A nanobody against an Immunity protein 63 domain-containing protein

The starting design is a nanobody (VHH) modelled against the Immunity protein 63 domain-containing protein of Gimesia panareensis. Its CDR2 loop lies on the target's strands and adjoining loops, with CDR1 and part of the framework also making contact. Every structure and binding effect described here is computed, not measured.

Target sequence: MKNNFMNNVLLDQLVTKHRCLVEKFGFDLEVKKWFPYFGGSVCLKYRSDSLSVLITKGQDGIGYDVGNGDSAKEYWYSIDILWNYLQGNEEYKKMKPNHEFDFITEQIEWLGEVFSSANQAETEARLHELELSRSRMLFG

Starting binder: EVQLVESGGGLVQAGGSLRLSCVASGITGELKMMAWYRQPPGNERDWVATILASVTVYADSVKGRFTVSRDNAKNTLYLQMNSLEPEDTATYYCWDYSRRIWGQGTLVTVSS

Modelled complex:
């Protein structure tokens, strides 16, 4: 009972904080989910024609991931990978924007373009190359 | 079909470090919602840490000493364990929340 009350408050706060996705950018909020482990965590999934945005609130902050609009296959890219892609980096550099949600909203037209059906396959190939480069840097 | 395989366990002296791995085979998606649990000898399975998309969450007993990370390119979840204590002795399991499967475990023994 106490956990359900706290999780409803956390869900409402998280939805309110990110309401521009629906109100300004036309996303549909598809998933509001609570995860029942230490401290409670909440997850929101938003979807548009070409994009999905996953927002996760845990004990240490809010995380952001971006995926394509195809619900048949779920794969999420972290903001550092997308930042590297926007910068044109061939090799992963450990860098990201200061405010990850601002990056998403400021680049939302670019994200929609690169994840469009015409570009998605090339985009994901490039993002996976960056993930492989990150793997070499961070994990050997 | 889908299996989780933990590795990297072993015997280590107190104060030492180990890195555990959990490799997913037969995967048709990414490892976005995963956890580490541990079962000390003669005790129940205890939660250690969770990675939930881009955030990580830790039990108080390991916070600051243990780090969870994920290598998406290799479908691998890591647990870096530093400043190990005899109380960290346990069989460590990974858990895939989306598929609701456990790995078979890897034993960590911390000697004084």
């Amino acid at each position: 009972m106490k956990n359900n009350f706290m999780n409803n408050v956390l869900l409402d706060q998280l939805v309110t904080k990110h309401r521009c996705l629906v109100e300004k950018f036309g996303f549909d909020l598809e998933v509001k989910k609570w995860f029942p482990y230490f401290g409670g965590s909440v997850c929101l999934k938003y979807r548009s024609d070409s994009l999905s945005v996953l927002i996760t609130k845990g004990q240490d902050g809010i995380g952001y991931d971006v995926g394509n609009g195809d619900s048949a296959k779920e794969y999420w890219y972290s903001i550092d990978i997308l930042w590297n892609y926007l910068q044109g980096n061939e090799e992963y550099k450990k860098m990201k924007p200061n405010h990850e949600f601002d990056f998403i909203t400021e680049q939302i037209e670019w994200l929609g373009e690169v994840f469009s059906s015409a570009n998605q396959a090339e985009t994901e190939a490039r993002l996976h190359e960056l993930e492989l480069s990150r793997s070499r840097m961070l994990f050997g | 079909e889908v299996q989780l395989v933990e590795s990297g366990g072993g015997l280590v002296q107190a104060g030492g470090s180990l890195r555990l791995s959990c490799v997913a085979s037969g995967i048709t998606g990414e490892l976005k919602m995963m956890a580490w649990y541990r079962q000390p000898p003669g005790n129940e399975r205890d939660w250690v840490a969770t990675i939930l998309a881009s955030v990580t969450v830790y039990a108080d007993s390991v916070k600051g000493r243990f780090t969870v990370s994920r290598d998406n390119a290799k479908n691998t979840l890591y647990l870096q364990m530093n400043s190990l204590e005899p109380e960290d002795t346990a069989t460590y399991y990974c858990w895939d929340y989306s598929r609701r499967i456990w790995g078979q475990g890897t034993l960590v023994t911390v000697s004084s």

Numbering runs sequentially along each chain, not by an antibody scheme. Binder Leu52 and Val55 rest on target Thr56, and binder Ser54 hydrogen-bonds to target Asp65. The target's Phe35, Phe38 and Phe139 meet binder residues including Met33, Trp47 and Tyr78, respectively. Each mutant is made from, and compared with, the best design so far, called the reference.

Does arginine in place of Thr50 make a better or a worse binder?

Result: A far worse one, by prediction. This CDR2 threonine has no steady contact with the target, and the mutant cannot be placed reliably. A long, charged side chain may be hard to accommodate here.

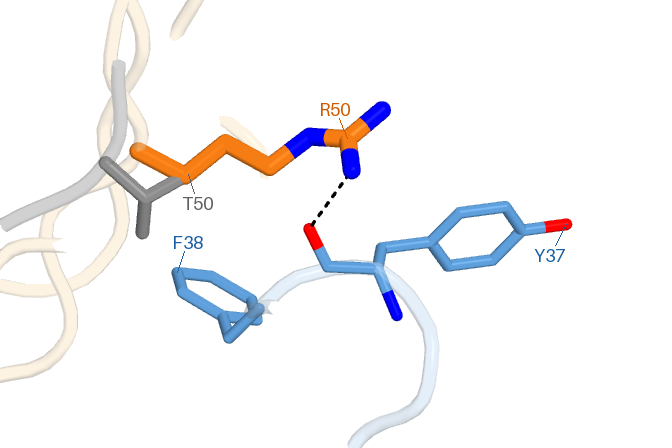
Arginine (orange) in place of Thr50 (gray), with target Tyr37 and Phe38 in blue. Throughout, dashed lines are the polar contacts of just the one model drawn; only those that persist from model to model count as bonds in the text.

Were the binder to carry asparagine in place of Ser54, how would it fare?

Result: Likely far worse than the reference. The CDR2 serine hydrogen-bonds to target Asp65, whereas asparagine leaves the binding arrangement uncertain. Since asparagine can also form hydrogen bonds, its extra bulk is a plausible cause.

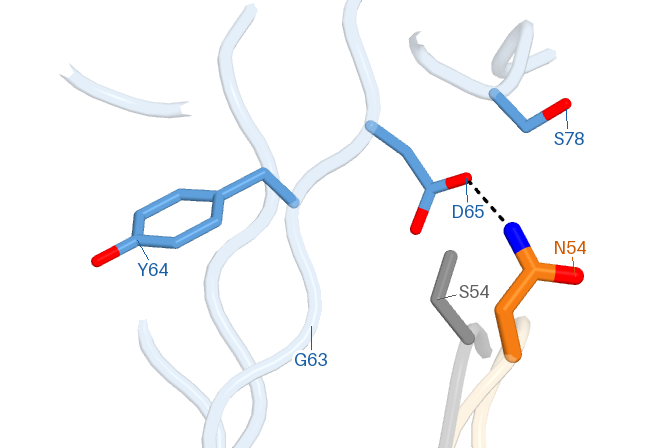
Asparagine in place of Ser54, with target Gly63, Tyr64, Asp65 and Ser78.

Would glycine in place of Ala53 make the binder better?

Result: Probably, yes, and this mutant becomes the reference. Alanine sits against target Asp65, while glycine only grazes that residue, Leu54 and Thr56. Binder Leu52 gains a backbone hydrogen bond to target Thr56, and binder Asn72 a hydrogen bond to target Glu131. Removing the methyl group may let CDR2 settle better against the strands.

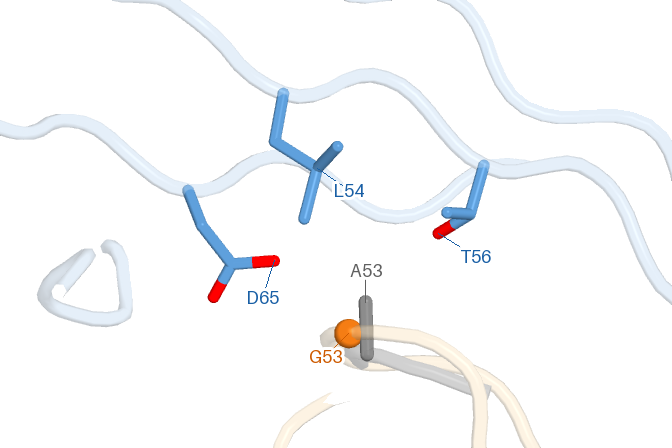
Glycine in place of Ala53, with target Leu54, Thr56 and Asp65.

Is the binder better or worse with leucine in place of Ser54?

Result: Far worse, as modelled. Serine now nestles against target Gly63 and bonds to Asp65 through both backbone and side chain. With leucine, no dependable complex emerges, which suggests that space here is limited.

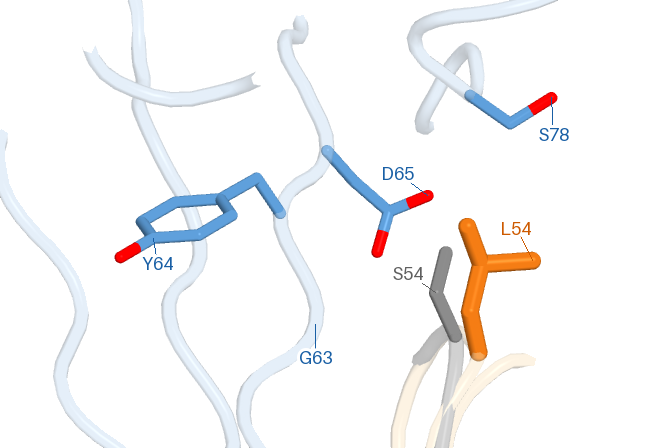
Leucine in place of Ser54, with target Gly63, Tyr64, Asp65 and Ser78.

How would the binder fare with tryptophan in place of Lys32?

Result: Likely better than the reference, so the mutation is kept. The CDR1 lysine forms a salt bridge with target Asp65 and leans on Trp76. Tryptophan gives up the bridge but reaches target Cys43 and Leu54 as well as Trp76. Covering this largely nonpolar patch with a broad ring seems worth more than the charge pair.

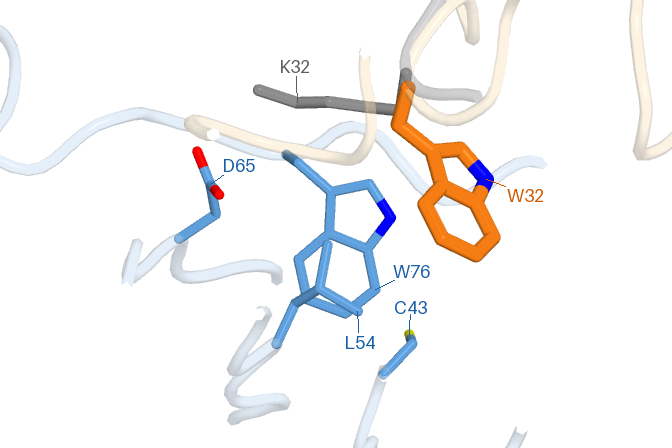
Tryptophan in place of Lys32, with target Cys43, Leu54, Asp65 and Trp76.

Would serine in place of Gly53 improve the binder?

Result: Probably not; it looks worse. Where glycine only brushes target Leu54 and Asp65, serine hydrogen-bonds to Asp65, but binder Ser54 loses its backbone bond to that same aspartate. With alanine also trailing glycine, even a small side chain here appears to hinder the loop's fit.

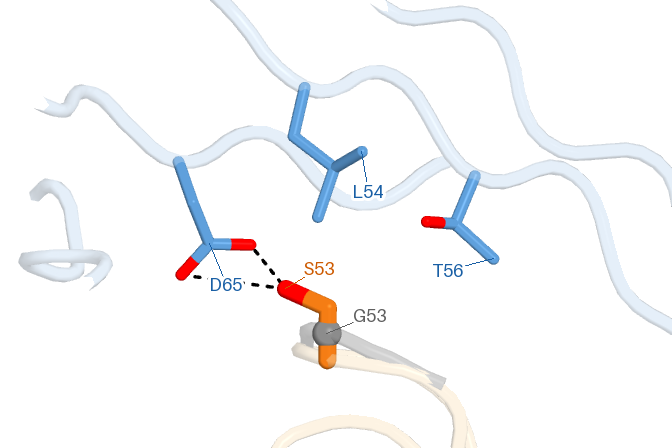
Serine in place of Gly53, with target Leu54, Thr56 and Asp65.

Does proline in place of Ile27 give a better or a worse binder?

Result: Neither; predicted binding stays comparable, and isoleucine remains. Neither residue holds a lasting contact with the target, which may be why this CDR1 position accepts a rigid proline.

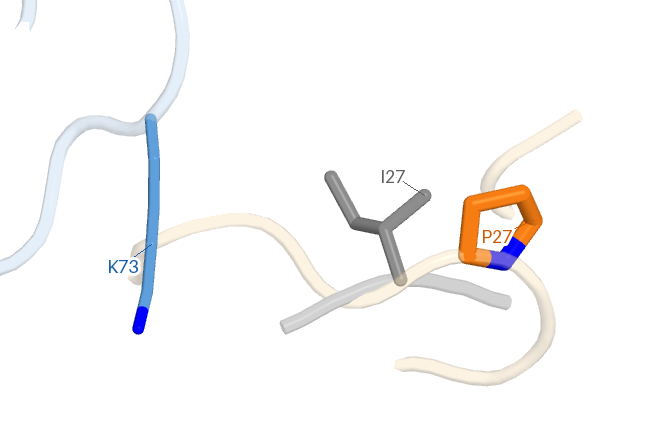
Proline in place of Ile27, with target Lys73.

With threonine in place of Ser54, how would the binder compare?

Result: Likely worse than the reference. Serine's hydrogen bonds to target Asp65 give way to glancing contacts with Gly63, Tyr64, Asp65 and Ser78, although binder Val57 gains contact with target Phe38. Threonine retains a hydroxyl yet seems to seat poorly here.

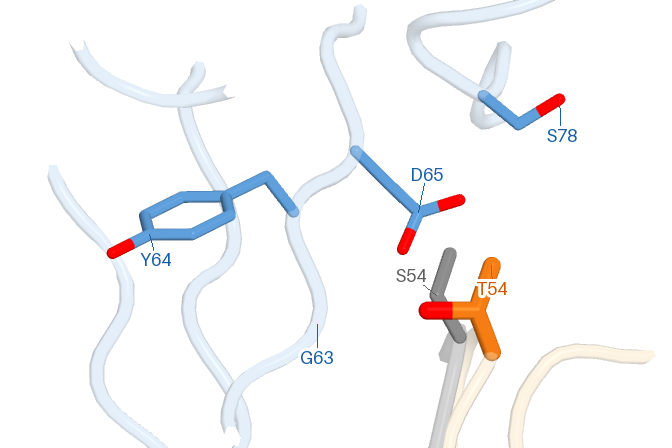
Threonine in place of Ser54, with target Gly63, Tyr64, Asp65 and Ser78.

Would serine in place of Glu30 make the binder better?

Result: Probably, yes, and it is carried forward. The CDR1 glutamate lies near target Glu74, another negative charge. Serine pairs backbone to backbone with Glu74, hydrogen-bonds to the main chain of Glu74 and Trp76, and rests on Tyr75. Binder Trp32 also gains packing and a hydrogen bond with Glu74, and binder Val55 reaches target Lys57. Relieving the repulsion plausibly lets CDR1 close onto this target loop.

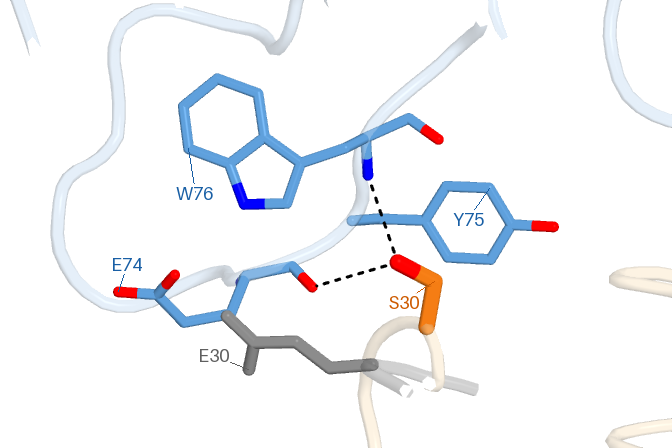
Serine in place of Glu30, with target Glu74, Tyr75 and Trp76.

Does leucine in place of Tyr97 help or hurt?

Result: Neither; computed binding is similar, and tyrosine stays. This CDR3 residue meets target Phe38, and leucine adds Phe35. However, packing is lost between binder Trp32 and target Glu74, and between binder Val55 and target Lys57, perhaps cancelling the gain.

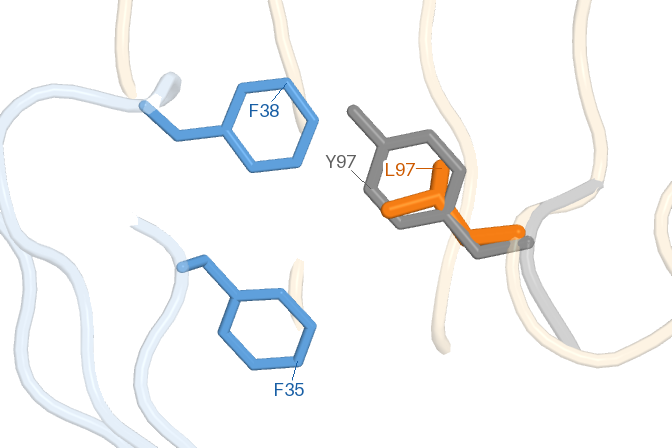
Leucine in place of Tyr97, with target Phe35 and Phe38.

Were the binder to carry valine in place of Ser54, how would it fare?

Result: Likely on par with the reference, which keeps serine. Valine stays against target Gly63 but drops the hydrogen bonds to Asp65, and binder Asn72 loses its bond to the backbone of target Trp76. In possible compensation, target Gln59 gains a backbone pairing with binder Thr56 and contact with binder Lys63. The contacts do not settle why valine is accommodated better than the similarly shaped threonine.

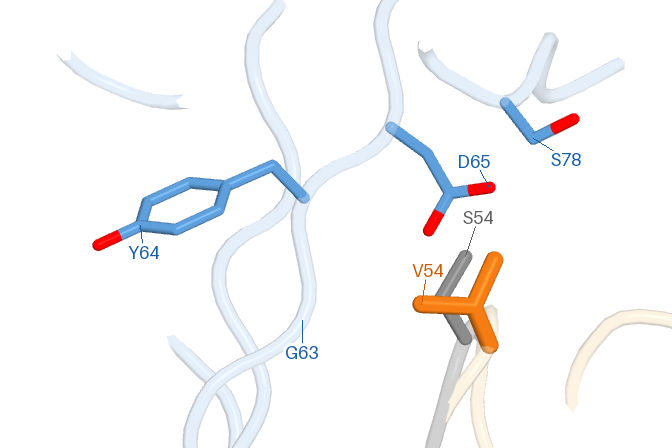
Valine in place of Ser54, with target Gly63, Tyr64, Asp65 and Ser78.

Would serine in place of Tyr58 be an improvement?

Result: Probably not; it looks unchanged and is not adopted. Both residues bond to target Gln59 through the binder's backbone, so the ring appears dispensable. An added backbone pairing between binder Thr56 and Gln59 brings no evident benefit.

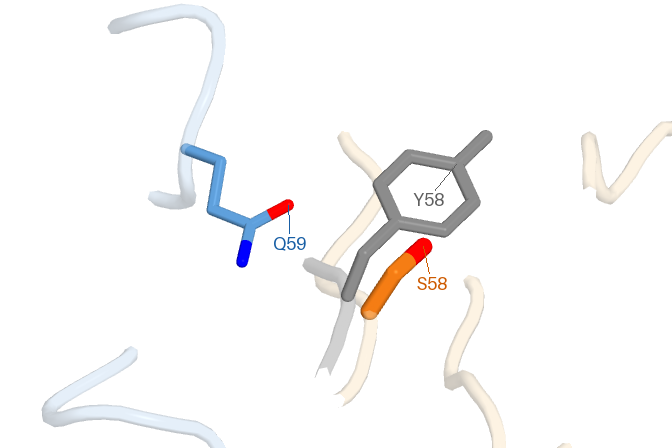
Serine in place of Tyr58, with target Gln59.

Does isoleucine in place of Val55 make a better or a worse binder?

Result: Neither; the prediction is comparable, and valine stays. Valine lies against target Thr56, Lys57, Gly58 and Ile62, and isoleucine keeps all but Gly58. Its extra carbon seems to fit without finding a new partner.

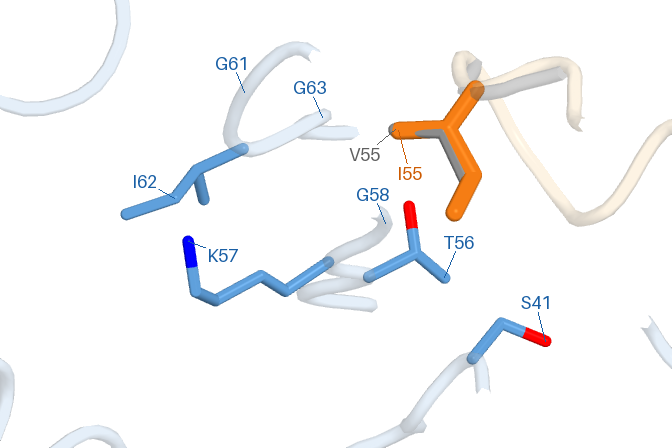
Isoleucine in place of Val55, with target Thr56, Lys57, Gly58 and Ile62.

How would the binder fare with lysine in place of Trp32?

Result: Likely far worse than the reference. Tryptophan spans target Cys43, Lys45, Leu54, Glu74 and Trp76, whereas lysine manages only Trp76 and a salt bridge with Glu74. Binder Ser30 and Asn72 also lose contact with target Tyr75, as does binder Val55 with target Lys57. The ring apparently supports the surrounding interface in a way that a charge pair does not.

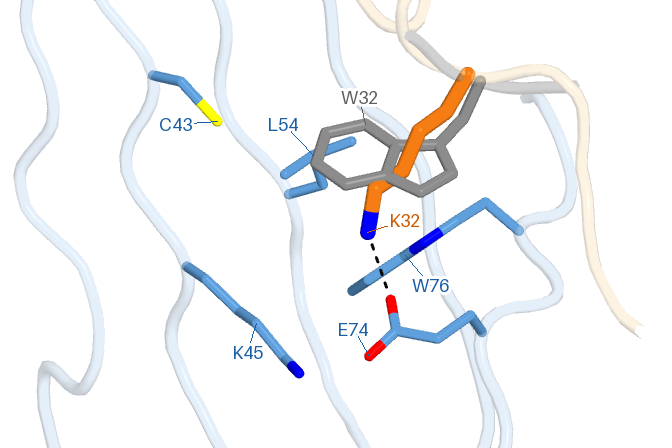
Lysine in place of Trp32, with target Cys43, Lys45, Leu54, Glu74 and Trp76.

Would alanine in place of Ser54 make the binder better?

Result: Probably not; it looks unchanged, and serine is retained. Alanine preserves the contact with target Gly63 and the backbone bond to Asp65, losing only the hydroxyl's bond. That suggests a compact fit matters more here than the hydroxyl does.

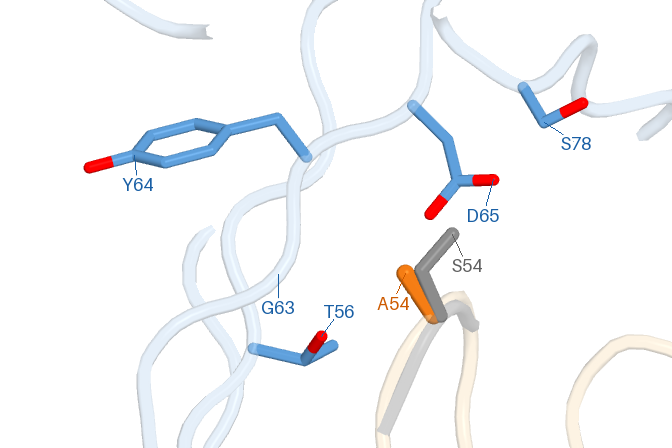
Alanine in place of Ser54, with target Thr56, Gly63, Tyr64, Asp65 and Ser78.

The best design overall carries serine in place of Glu30, tryptophan in place of Lys32 and glycine in place of Ala53. It is predicted to bind far better than the starting design, with a confidently modelled interface.

Final binder: EVQLVESGGGLVQAGGSLRLSCVASGITGSLWMMAWYRQPPGNERDWVATILGSVTVYADSVKGRFTVSRDNAKNTLYLQMNSLEPEDTATYYCWDYSRRIWGQGTLVTVSS

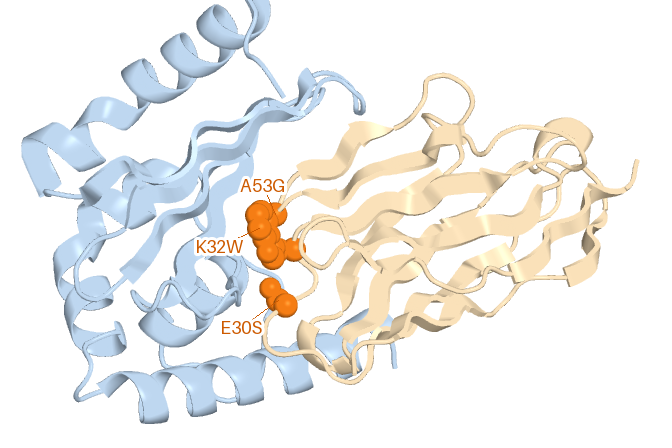
The final complex, with the target pale blue, the binder pale orange and the mutated side chains as orange spheres.

What does this target want from a binder?

In CDR1, the predictions favor a small, uncharged hydrogen-bonding residue at 30, facing the target loop from Glu74 to Trp76, and tryptophan's broad ring at 32, over target Cys43, Leu54 and Trp76. In CDR2 they favor glycine at 53 and a compact residue at 54, where serine, alanine and valine fare alike. Valine or isoleucine serves at 55, and positions 27, 58 and 97 tolerate the mutations tried.

The modelled interface also covers target Phe35 with binder Met33 and Leu52, Phe38 with binder Tyr37, Trp47, Thr50 and Tyr97, and Phe139 with framework Ser69, Asp71 and Tyr78, though most of these positions are untested. The predictions disfavor glutamate at 30, alanine or serine at 53 and threonine at 54, and weigh most heavily against lysine at 32, arginine at 50, and asparagine or leucine at 54.